# Designing a minibinder for leukocyte cysteine proteinase inhibitor 1-like

The target, leukocyte cysteine proteinase inhibitor 1-like from Sauria: MVLGGLSETKPATSEIQHIADQVKAEFERRAKITCDIFQAIVYRDQLVAGKNYFIKEILCNCVGNLCESFVERKVQISDTGYVHLMVFLALPYEEKDPVLIRYEIPKTRDDPVTPF

The starting binder, 74 residues long: GILTLKQVRNIAQKRNPDMTDDDFKKFFKLHYGLDDFSDDDLMDPDAFFGNNPEEIRKFMEAFDRHMDKVRKAQ

This is the structural model for those sequences.
């Protein structure tokens, strides 16, 4: 075992989905989209001082909002997409919420989860 | 460089000399759910702390808080 090492890719659990849900709003704000479906599929974790999670999400029914003075708002509808999230969870004694560190979009179904 | 968990334990015990080997193991069980590690297991500090000295400080403070709880339970 190596502390600081990255786990194998694992199926998402309800716990991982809960972590993802806590950063969903921030992800949508940064990416300027809103998605009906935001479902964790697989993840890897990394034992750091705290814990890093690299989560692959499937996105469905996403709408992008573009607001320009001359151009009407465009509703961008996508059937299915993927995002990779990097989420940090501090040590329990800090009693802090998960933090969305960064994300990569668009990803494909077959893109492996890698640290970024 | 890469450290063994024996070396990590020695550092933690130097900071808190009353920490037993069992106290050290319980810290990792509580914070990471790790039940099964040995002195020969490894830590990569650059990866574990993300090249951030503040994370080292936070980690050592977590041991201090762990020992505070142990002392109060005695």
């Amino acid at each position: 075992m190596v502390l600081g090492g990255l786990s194998e890719t694992k199926p998402a659990t309800s716990e991982i989905q809960h972590i993802a849900d806590q950063v969903k709003a921030e992800f949508e704000r940064r990416a300027k989209i809103t998605c009906d479906i935001f479902q964790a599929i697989v993840y890897r974790d990394q034992l750091v001082a705290g814990k890093n999670y690299f989560i692959k999400e499937i996105l469905c029914n996403c709408v992008g909002n573009l607001c320009e003075s001359f151009v009407e708002r465009k509703v961008q509808i996508s059937d299915t997409g993927y995002v990779h999230l990097m989420v940090f969870l501090a040590l329990p004694y800090e009693e802090k919420d998960p933090v969305l560190i960064r994300y990569e979009i668009p990803k494909t179904r077959d893109d492996p989860v890698t640290p970024f | 460089g890469i450290l063994t968990l024996k070396q990590v334990r020695n550092i933690a015990q130097k900071r808190n000399p009353d920490m037993t080997d069992d106290d050290f193991k319980k810290f990792f069980k509580l914070h990471y759910g790790l039940d099964d590690f040995s002195d020969d297991d490894l830590m990569d500090p650059d990866a574990f702390f993300g090249n951030n000295p503040e994370e080292i400080r936070k980690f050592m403070e977590a041991f201090d808080r762990h020992m505070d709880k142990v002392r109060k339970a005695q």

The site on the target has three parts: the N-terminal segment from Met1 to Gly4, a central loop from Val48 to Gly50 flanked by the strand residues Leu47 and Lys51, and a patch that includes Leu91, Pro92, Tyr93, Glu94 and Lys96. Every structure and every effect on binding described here comes from computation, not from experiment.

All replacements are in the binder. Each mutant is made from, and compared with, the parent sequence, meaning the best design up to that point.

## The short strand and the second helix

The first mutant changes leucine 42 to alanine, and its predicted hold on the target is neither firmer nor looser than the parent's. Leu42 lies in a short strand, where its backbone hydrogen-bonds to target Met1 and Leu3 and it rests against target Val2. Alanine can make the same backbone bonds, but the mutant cannot be placed reliably enough to tell whether it does. The parent is retained.

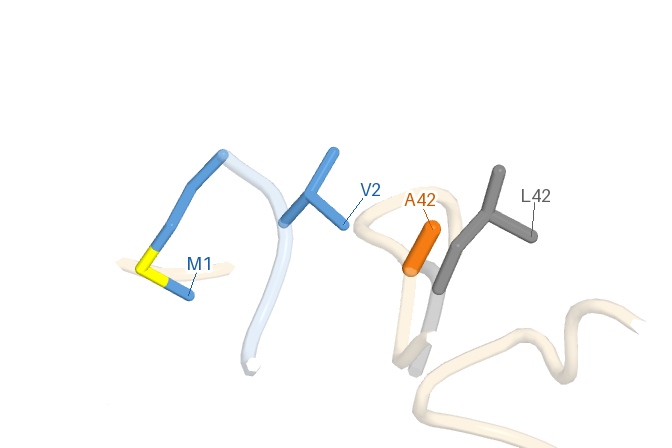
Leucine 42 to alanine near target Met1 and Val2, with the old side chain in gray, the new one in orange and target residues in blue. Each close-up shows one of several predicted models, with close polar atoms joined by dashes; the text goes by what most predictions agree on, which may be fewer bonds.

Changing histidine 31 to asparagine boosts predicted binding. In the second helix, His31 touches target Pro92, whereas Asn31 touches both Pro92 and Leu91. The smaller side chain may let the helix settle closer to this nonpolar patch. This mutant becomes the parent sequence.

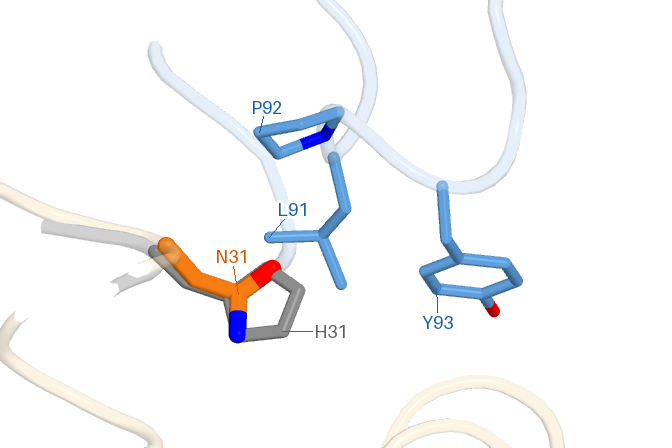
Histidine 31 to asparagine, with target Leu91, Pro92 and Tyr93.

With asparagine 31 changed to leucine and tyrosine 32 to phenylalanine, the binder is predicted to underperform the parent. Tyr32 lies against target Leu47 and Leu91 and hydrogen-bonds to the backbone of target Val48 and Gly50. Phenylalanine lacks the hydroxyl for those bonds, a plausible cost, but the mutant's position is uncertain and Leu31 may share the blame. Neither replacement is kept.

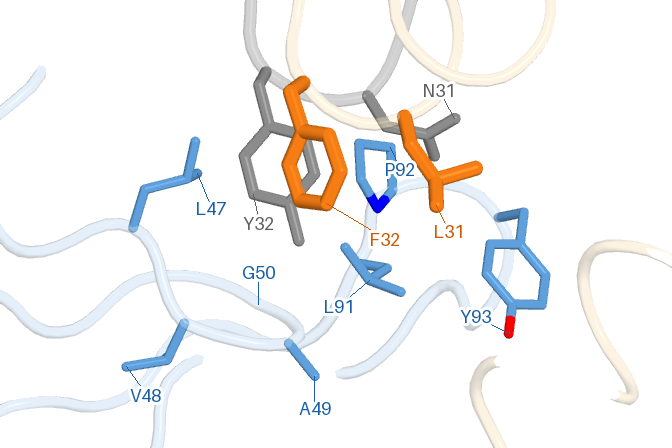
Asparagine 31 to leucine and tyrosine 32 to phenylalanine, with target Leu47 to Gly50 and Leu91 to Tyr93.

Judged against the parent, the aspartate 44 to leucine mutant has a looser predicted hold and is dropped. Asp44, in the short strand, shares a backbone hydrogen bond with target Leu3. No dependable arrangement emerges for the mutant. Since leucine has the same backbone atoms, the effect may be indirect, perhaps through the shape of the strand.

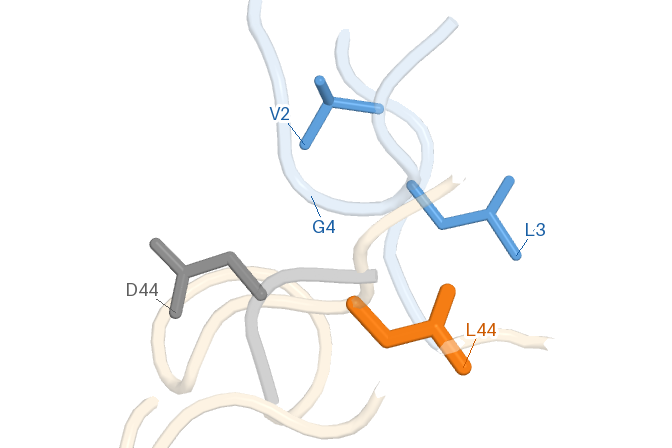
Aspartate 44 to leucine, laid onto the earlier design's pose beside target Val2, Leu3 and Gly4.

## Around the fourth helix

Changing leucine 30 to phenylalanine together with lysine 58 to glycine leaves predicted binding about as it was. In the second helix, Leu30 only grazes target Pro92, and Phe30 makes fuller contact. In the fourth, residue 58 hydrogen-bonds to target Tyr93 through its backbone, so glycine preserves the bond. Both replacements may be harmless, or their effects may cancel. The parent stands.

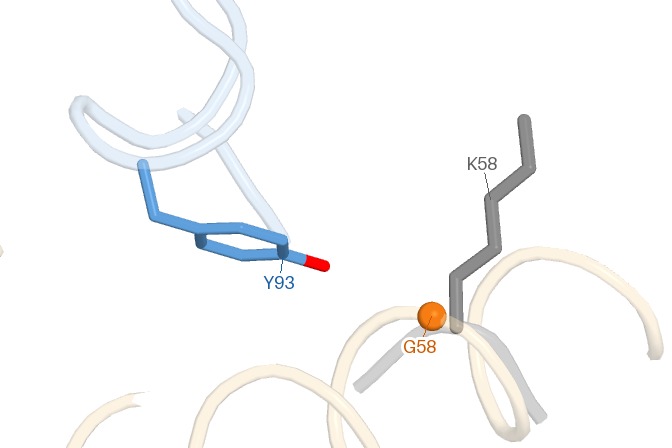
Lysine 58 to glycine, with target Tyr93.

With glutamate 61 changed to lysine, the binder is expected to outbind the parent. Glu61, in the fourth helix, has no consistent contact with the target, but Lys61 lies against target Tyr93. Lysine's long hydrocarbon stem suits an aromatic ring, and its positive charge may be more welcome near target Glu94. The replacement is carried forward.

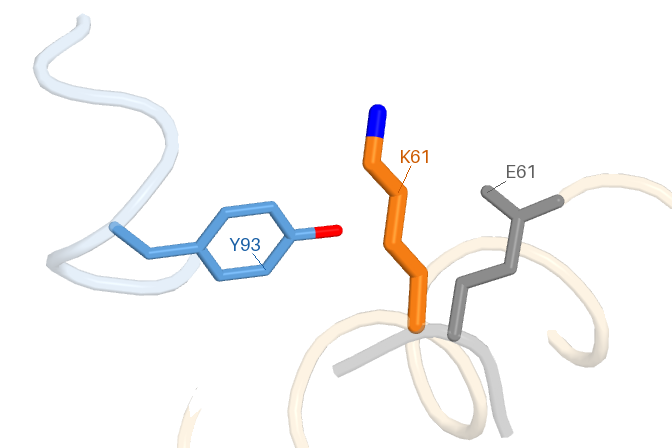
Glutamate 61 to lysine, with target Tyr93.

The phenylalanine 59 to asparagine mutant has a far looser modelled hold and is discarded. Phe59 reaches from the fourth helix to target Ala49, while the mutant yields no trustworthy complex. A small polar amide is a poor substitute for a large nonpolar ring, which may support the binder's own fold as well as the contact.

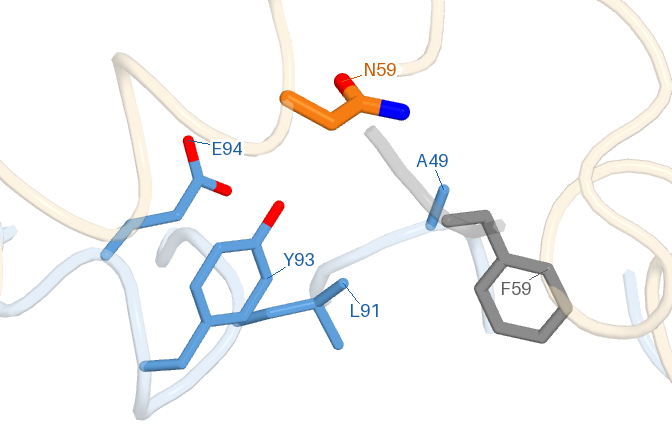
Phenylalanine 59 to asparagine, laid onto the earlier design's pose near target Ala49, Leu91, Tyr93 and Glu94.

## The strand and the aromatic side chains

Leucine 42 to alanine, made in the current parent, leaves predicted binding essentially unchanged. This time the contacts are clear: Ala42 keeps the backbone bonds to target Met1 and Leu3 and still touches target Val2. The position seems to work mainly through its backbone. The parent keeps its leucine.

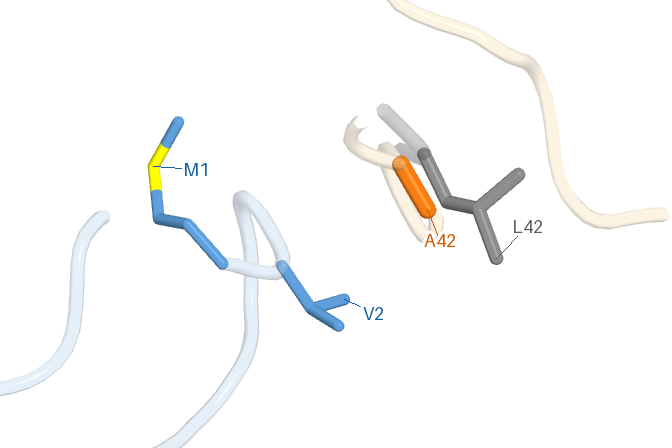
Leucine 42 to alanine, with target Met1 and Val2.

With phenylalanine 28 changed to arginine and tyrosine 32 to leucine, the binder is predicted to fall far short of the parent. The mutant's placement is unresolved, but the chemistry suggests two costs in the second helix. Arginine brings a charge where Phe28 meets the nonpolar target Leu3, and leucine cannot supply Tyr32's hydrogen bonds to the central loop. Both are dropped.

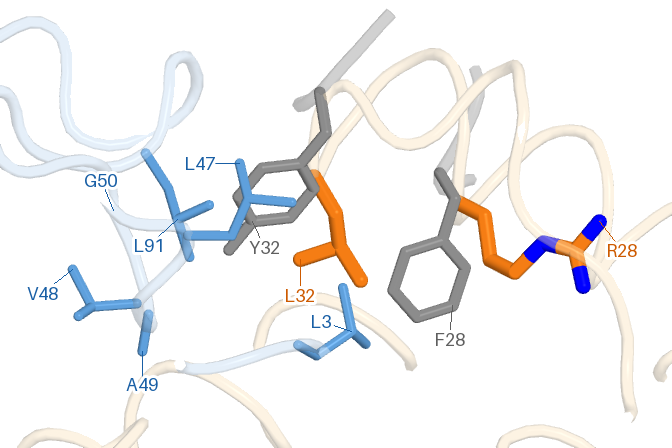
Phenylalanine 28 to arginine and tyrosine 32 to leucine, laid onto the earlier design's pose with target Leu3, Leu47 to Gly50 and Leu91.

The mutant combining phenylalanine 48 to histidine with glutamate 55 to serine has a much looser predicted hold and is set aside. Phe48, in the third helix, spans target Leu3, Gly4, Leu47, Val48 and Ala49, and its backbone hydrogen-bonds to Ala49. Glu55, in the fourth, merely brushes that alanine. A smaller, more polar ring at 48 is the likelier cause, although the replacements are not separated and the mutant's contacts are uncertain.

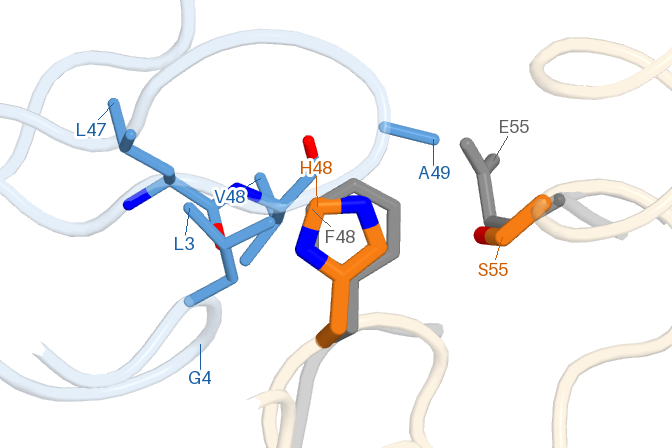
Phenylalanine 48 to histidine and glutamate 55 to serine, with target Leu3, Gly4 and Leu47 to Ala49.

Changing tyrosine 32 to glutamine along with lysine 58 to aspartate sharply reduces predicted binding, and neither is kept. The model gives no reliable picture of this complex. Glutamine can form hydrogen bonds but has no ring to lay against target Leu47 and Leu91. Aspartate removes a like-charge pairing between Lys58 and target Lys96, yet may introduce another with target Glu94.

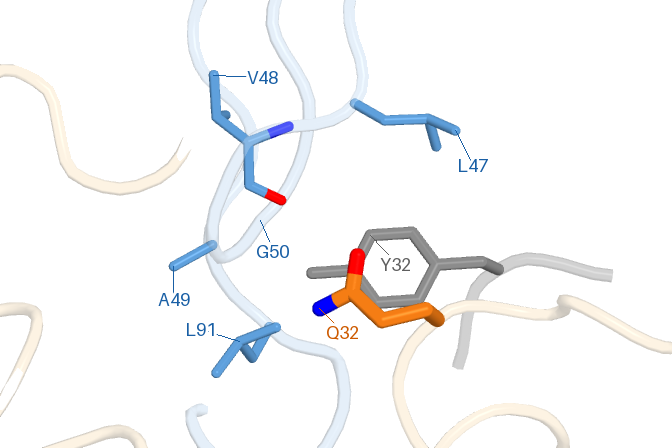
Tyrosine 32 to glutamine, with target Leu47 to Gly50 and Leu91.

## The third and fourth helices

With glutamate 55 changed to alanine, the binder is predicted to outbind the parent by a wide margin. Both side chains make only glancing contact with target Ala49, so the contacts do not explain the gain. Alanine favors helices and spares the interface a nearby charge, and either property might help. This mutant becomes the parent.

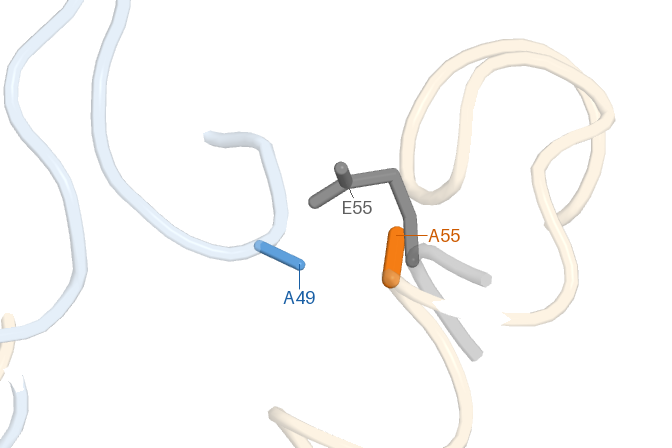
Glutamate 55 to alanine, with target Ala49.

The mutant carrying proline 45 to alanine and arginine 65 to tyrosine has a firmer predicted hold. Residue 45, in the third helix, has no lasting target contact in either form. Residue 65, in the fourth, meets target Tyr93 in both, now as one aromatic residue against another. That pairing may fit better, or alanine may ease the local backbone, but the credit cannot be assigned. Both are carried forward.

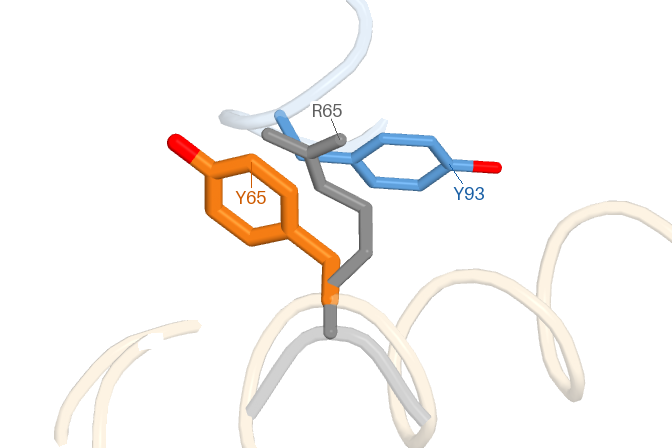
Arginine 65 to tyrosine, with target Tyr93.

## Facing the target's N-terminus and central loop

Aspartate 44 to leucine, made in this newer parent, greatly reduces predicted binding and is again dropped. Leu44 touches target Leu3 but loses the backbone bond to it, while binder Met43 gains backbone bonds to target Met1 and Leu3. Binder Asp41 loses its hydrogen bond to target Met1, and binder Leu5 and Tyr32 lose touch with target Leu3 and Leu91, respectively. The strand pairing seems to shift, at a cost the new nonpolar contact does not repay.

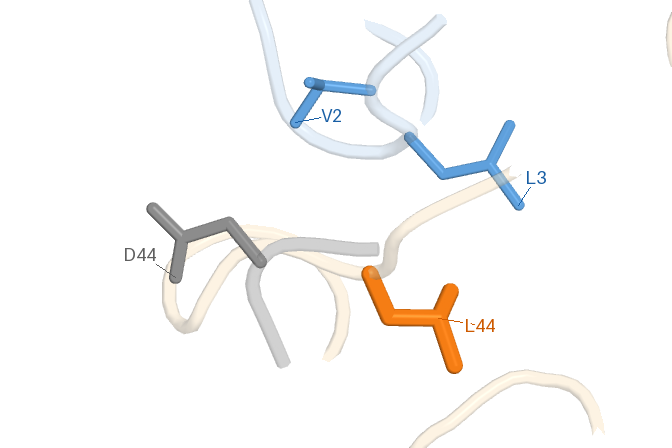
Aspartate 44 to leucine, with target Val2 and Leu3.

With phenylalanine 48 changed to tryptophan and lysine 58 to histidine, the binder is expected to underperform the parent badly. Trp48 keeps most of phenylalanine's contacts but loses target Gly4. Lys58 forms a salt bridge with target Glu94 in this parent, and His58 makes a hydrogen bond instead. Elsewhere, binder Leu34 and Phe59 gain contacts while Leu5 and Asn31 lose them. The bulkier ring, the lost charge or both could be responsible, and the parent is retained.

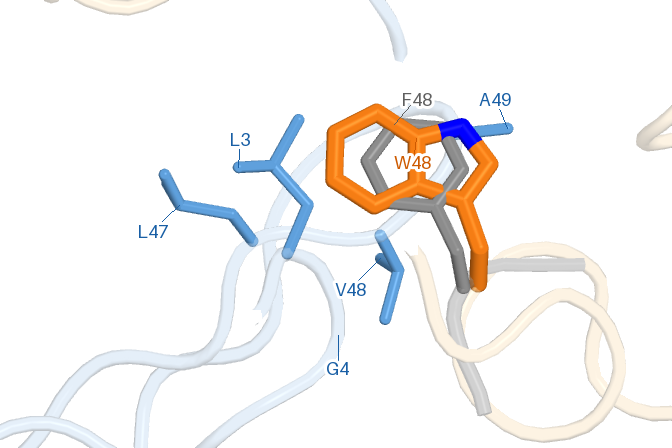
Phenylalanine 48 to tryptophan, with target Leu3, Gly4 and Leu47 to Ala49.

The mutant pairing tyrosine 32 to valine with alanine 62 to phenylalanine has a far looser computed hold and is not kept. Val32 still touches target Leu47 but gives up target Leu91 and the hydrogen bonds to the central loop. Phe62, in the fourth helix, keeps target Tyr93 and adds Leu91. Binder Asn31 and Phe37 lose contacts, and Lys58 loses its backbone bond to Tyr93. The new ring apparently cannot stand in for Tyr32, and may itself crowd the interface.

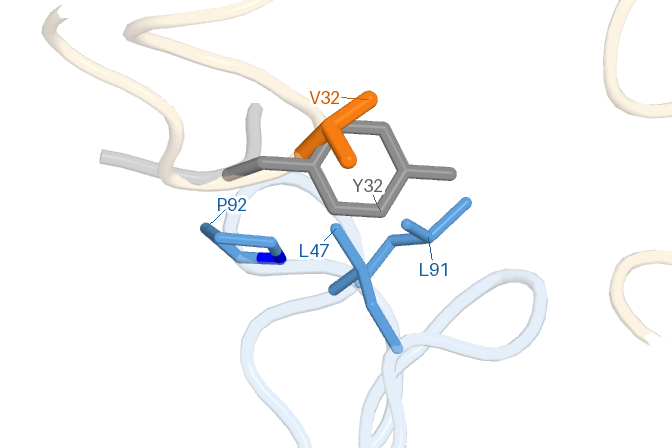
Tyrosine 32 to valine, with the old binder laid onto the new pose beside target Leu47, Leu91 and Pro92.

Changing phenylalanine 48 to tyrosine together with lysine 58 to glutamine strongly reduces predicted binding. Tyr48 keeps phenylalanine's contacts and adds a hydrogen bond to the backbone of target Val48, and Gln58 adds one to target Tyr93. However, the salt bridge to target Glu94 disappears, as does binder Tyr32's contact with target Leu91. Extra hydrogen bonds need not help, because polar groups must shed water to form them. Which replacement costs more is unresolved, and both are dropped.

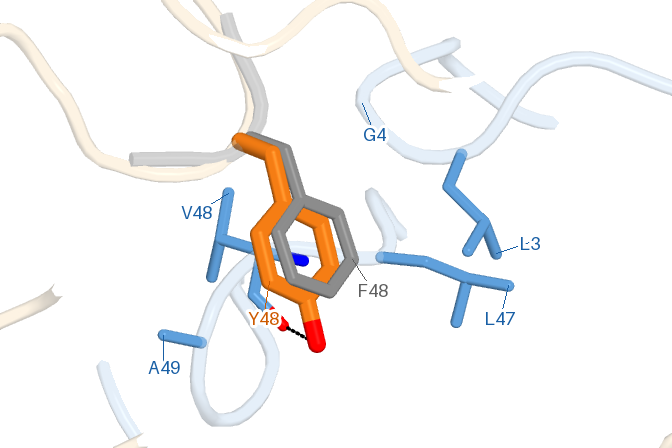
Phenylalanine 48 to tyrosine, with target Leu3, Gly4 and Leu47 to Ala49.

## What the target wants from a binder

The best design overall carries histidine 31 to asparagine, proline 45 to alanine, glutamate 55 to alanine, glutamate 61 to lysine and arginine 65 to tyrosine. It is predicted to bind far better than the starting binder, and its interface is modelled with confidence.

Its sequence is: GILTLKQVRNIAQKRNPDMTDDDFKKFFKLNYGLDDFSDDDLMDADAFFGNNPEAIRKFMKAFDYHMDKVRKAQ

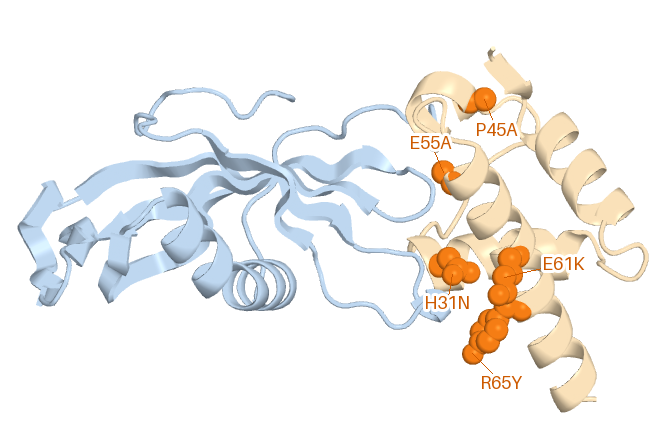
The whole final complex, with the target in pale blue, the binder in pale orange and side chains that differ from the start as orange spheres.

At the target's N-terminus, the predictions favor backbone pairing with binder residues 42 and 44, surrounded by nonpolar side chains such as Phe28, Leu34 and Phe37. Position 42 accepts leucine or alanine, whereas position 44 does better with aspartate than with leucine.

At the central loop, they favor binder Tyr32, which offers both a ring and a hydroxyl, and Phe48, which spans the loop and the N-terminal segment. Every mutant altering either scores worse, though each also carries a second replacement. Nearby, phenylalanine is strongly preferred to asparagine at 59, and alanine to glutamate at 55.

Against the target's Leu91 to Glu94 patch, the predictions favor asparagine over histidine at 31 and lysine over glutamate at 61. Less certainly, they favor Tyr65, introduced together with Ala45, and Lys58 with its salt bridge. They argue against disturbing the strand pairing, making the binder's aromatic positions more polar, or trading a well-fitted side chain for extra bulk or an extra hydrogen bond.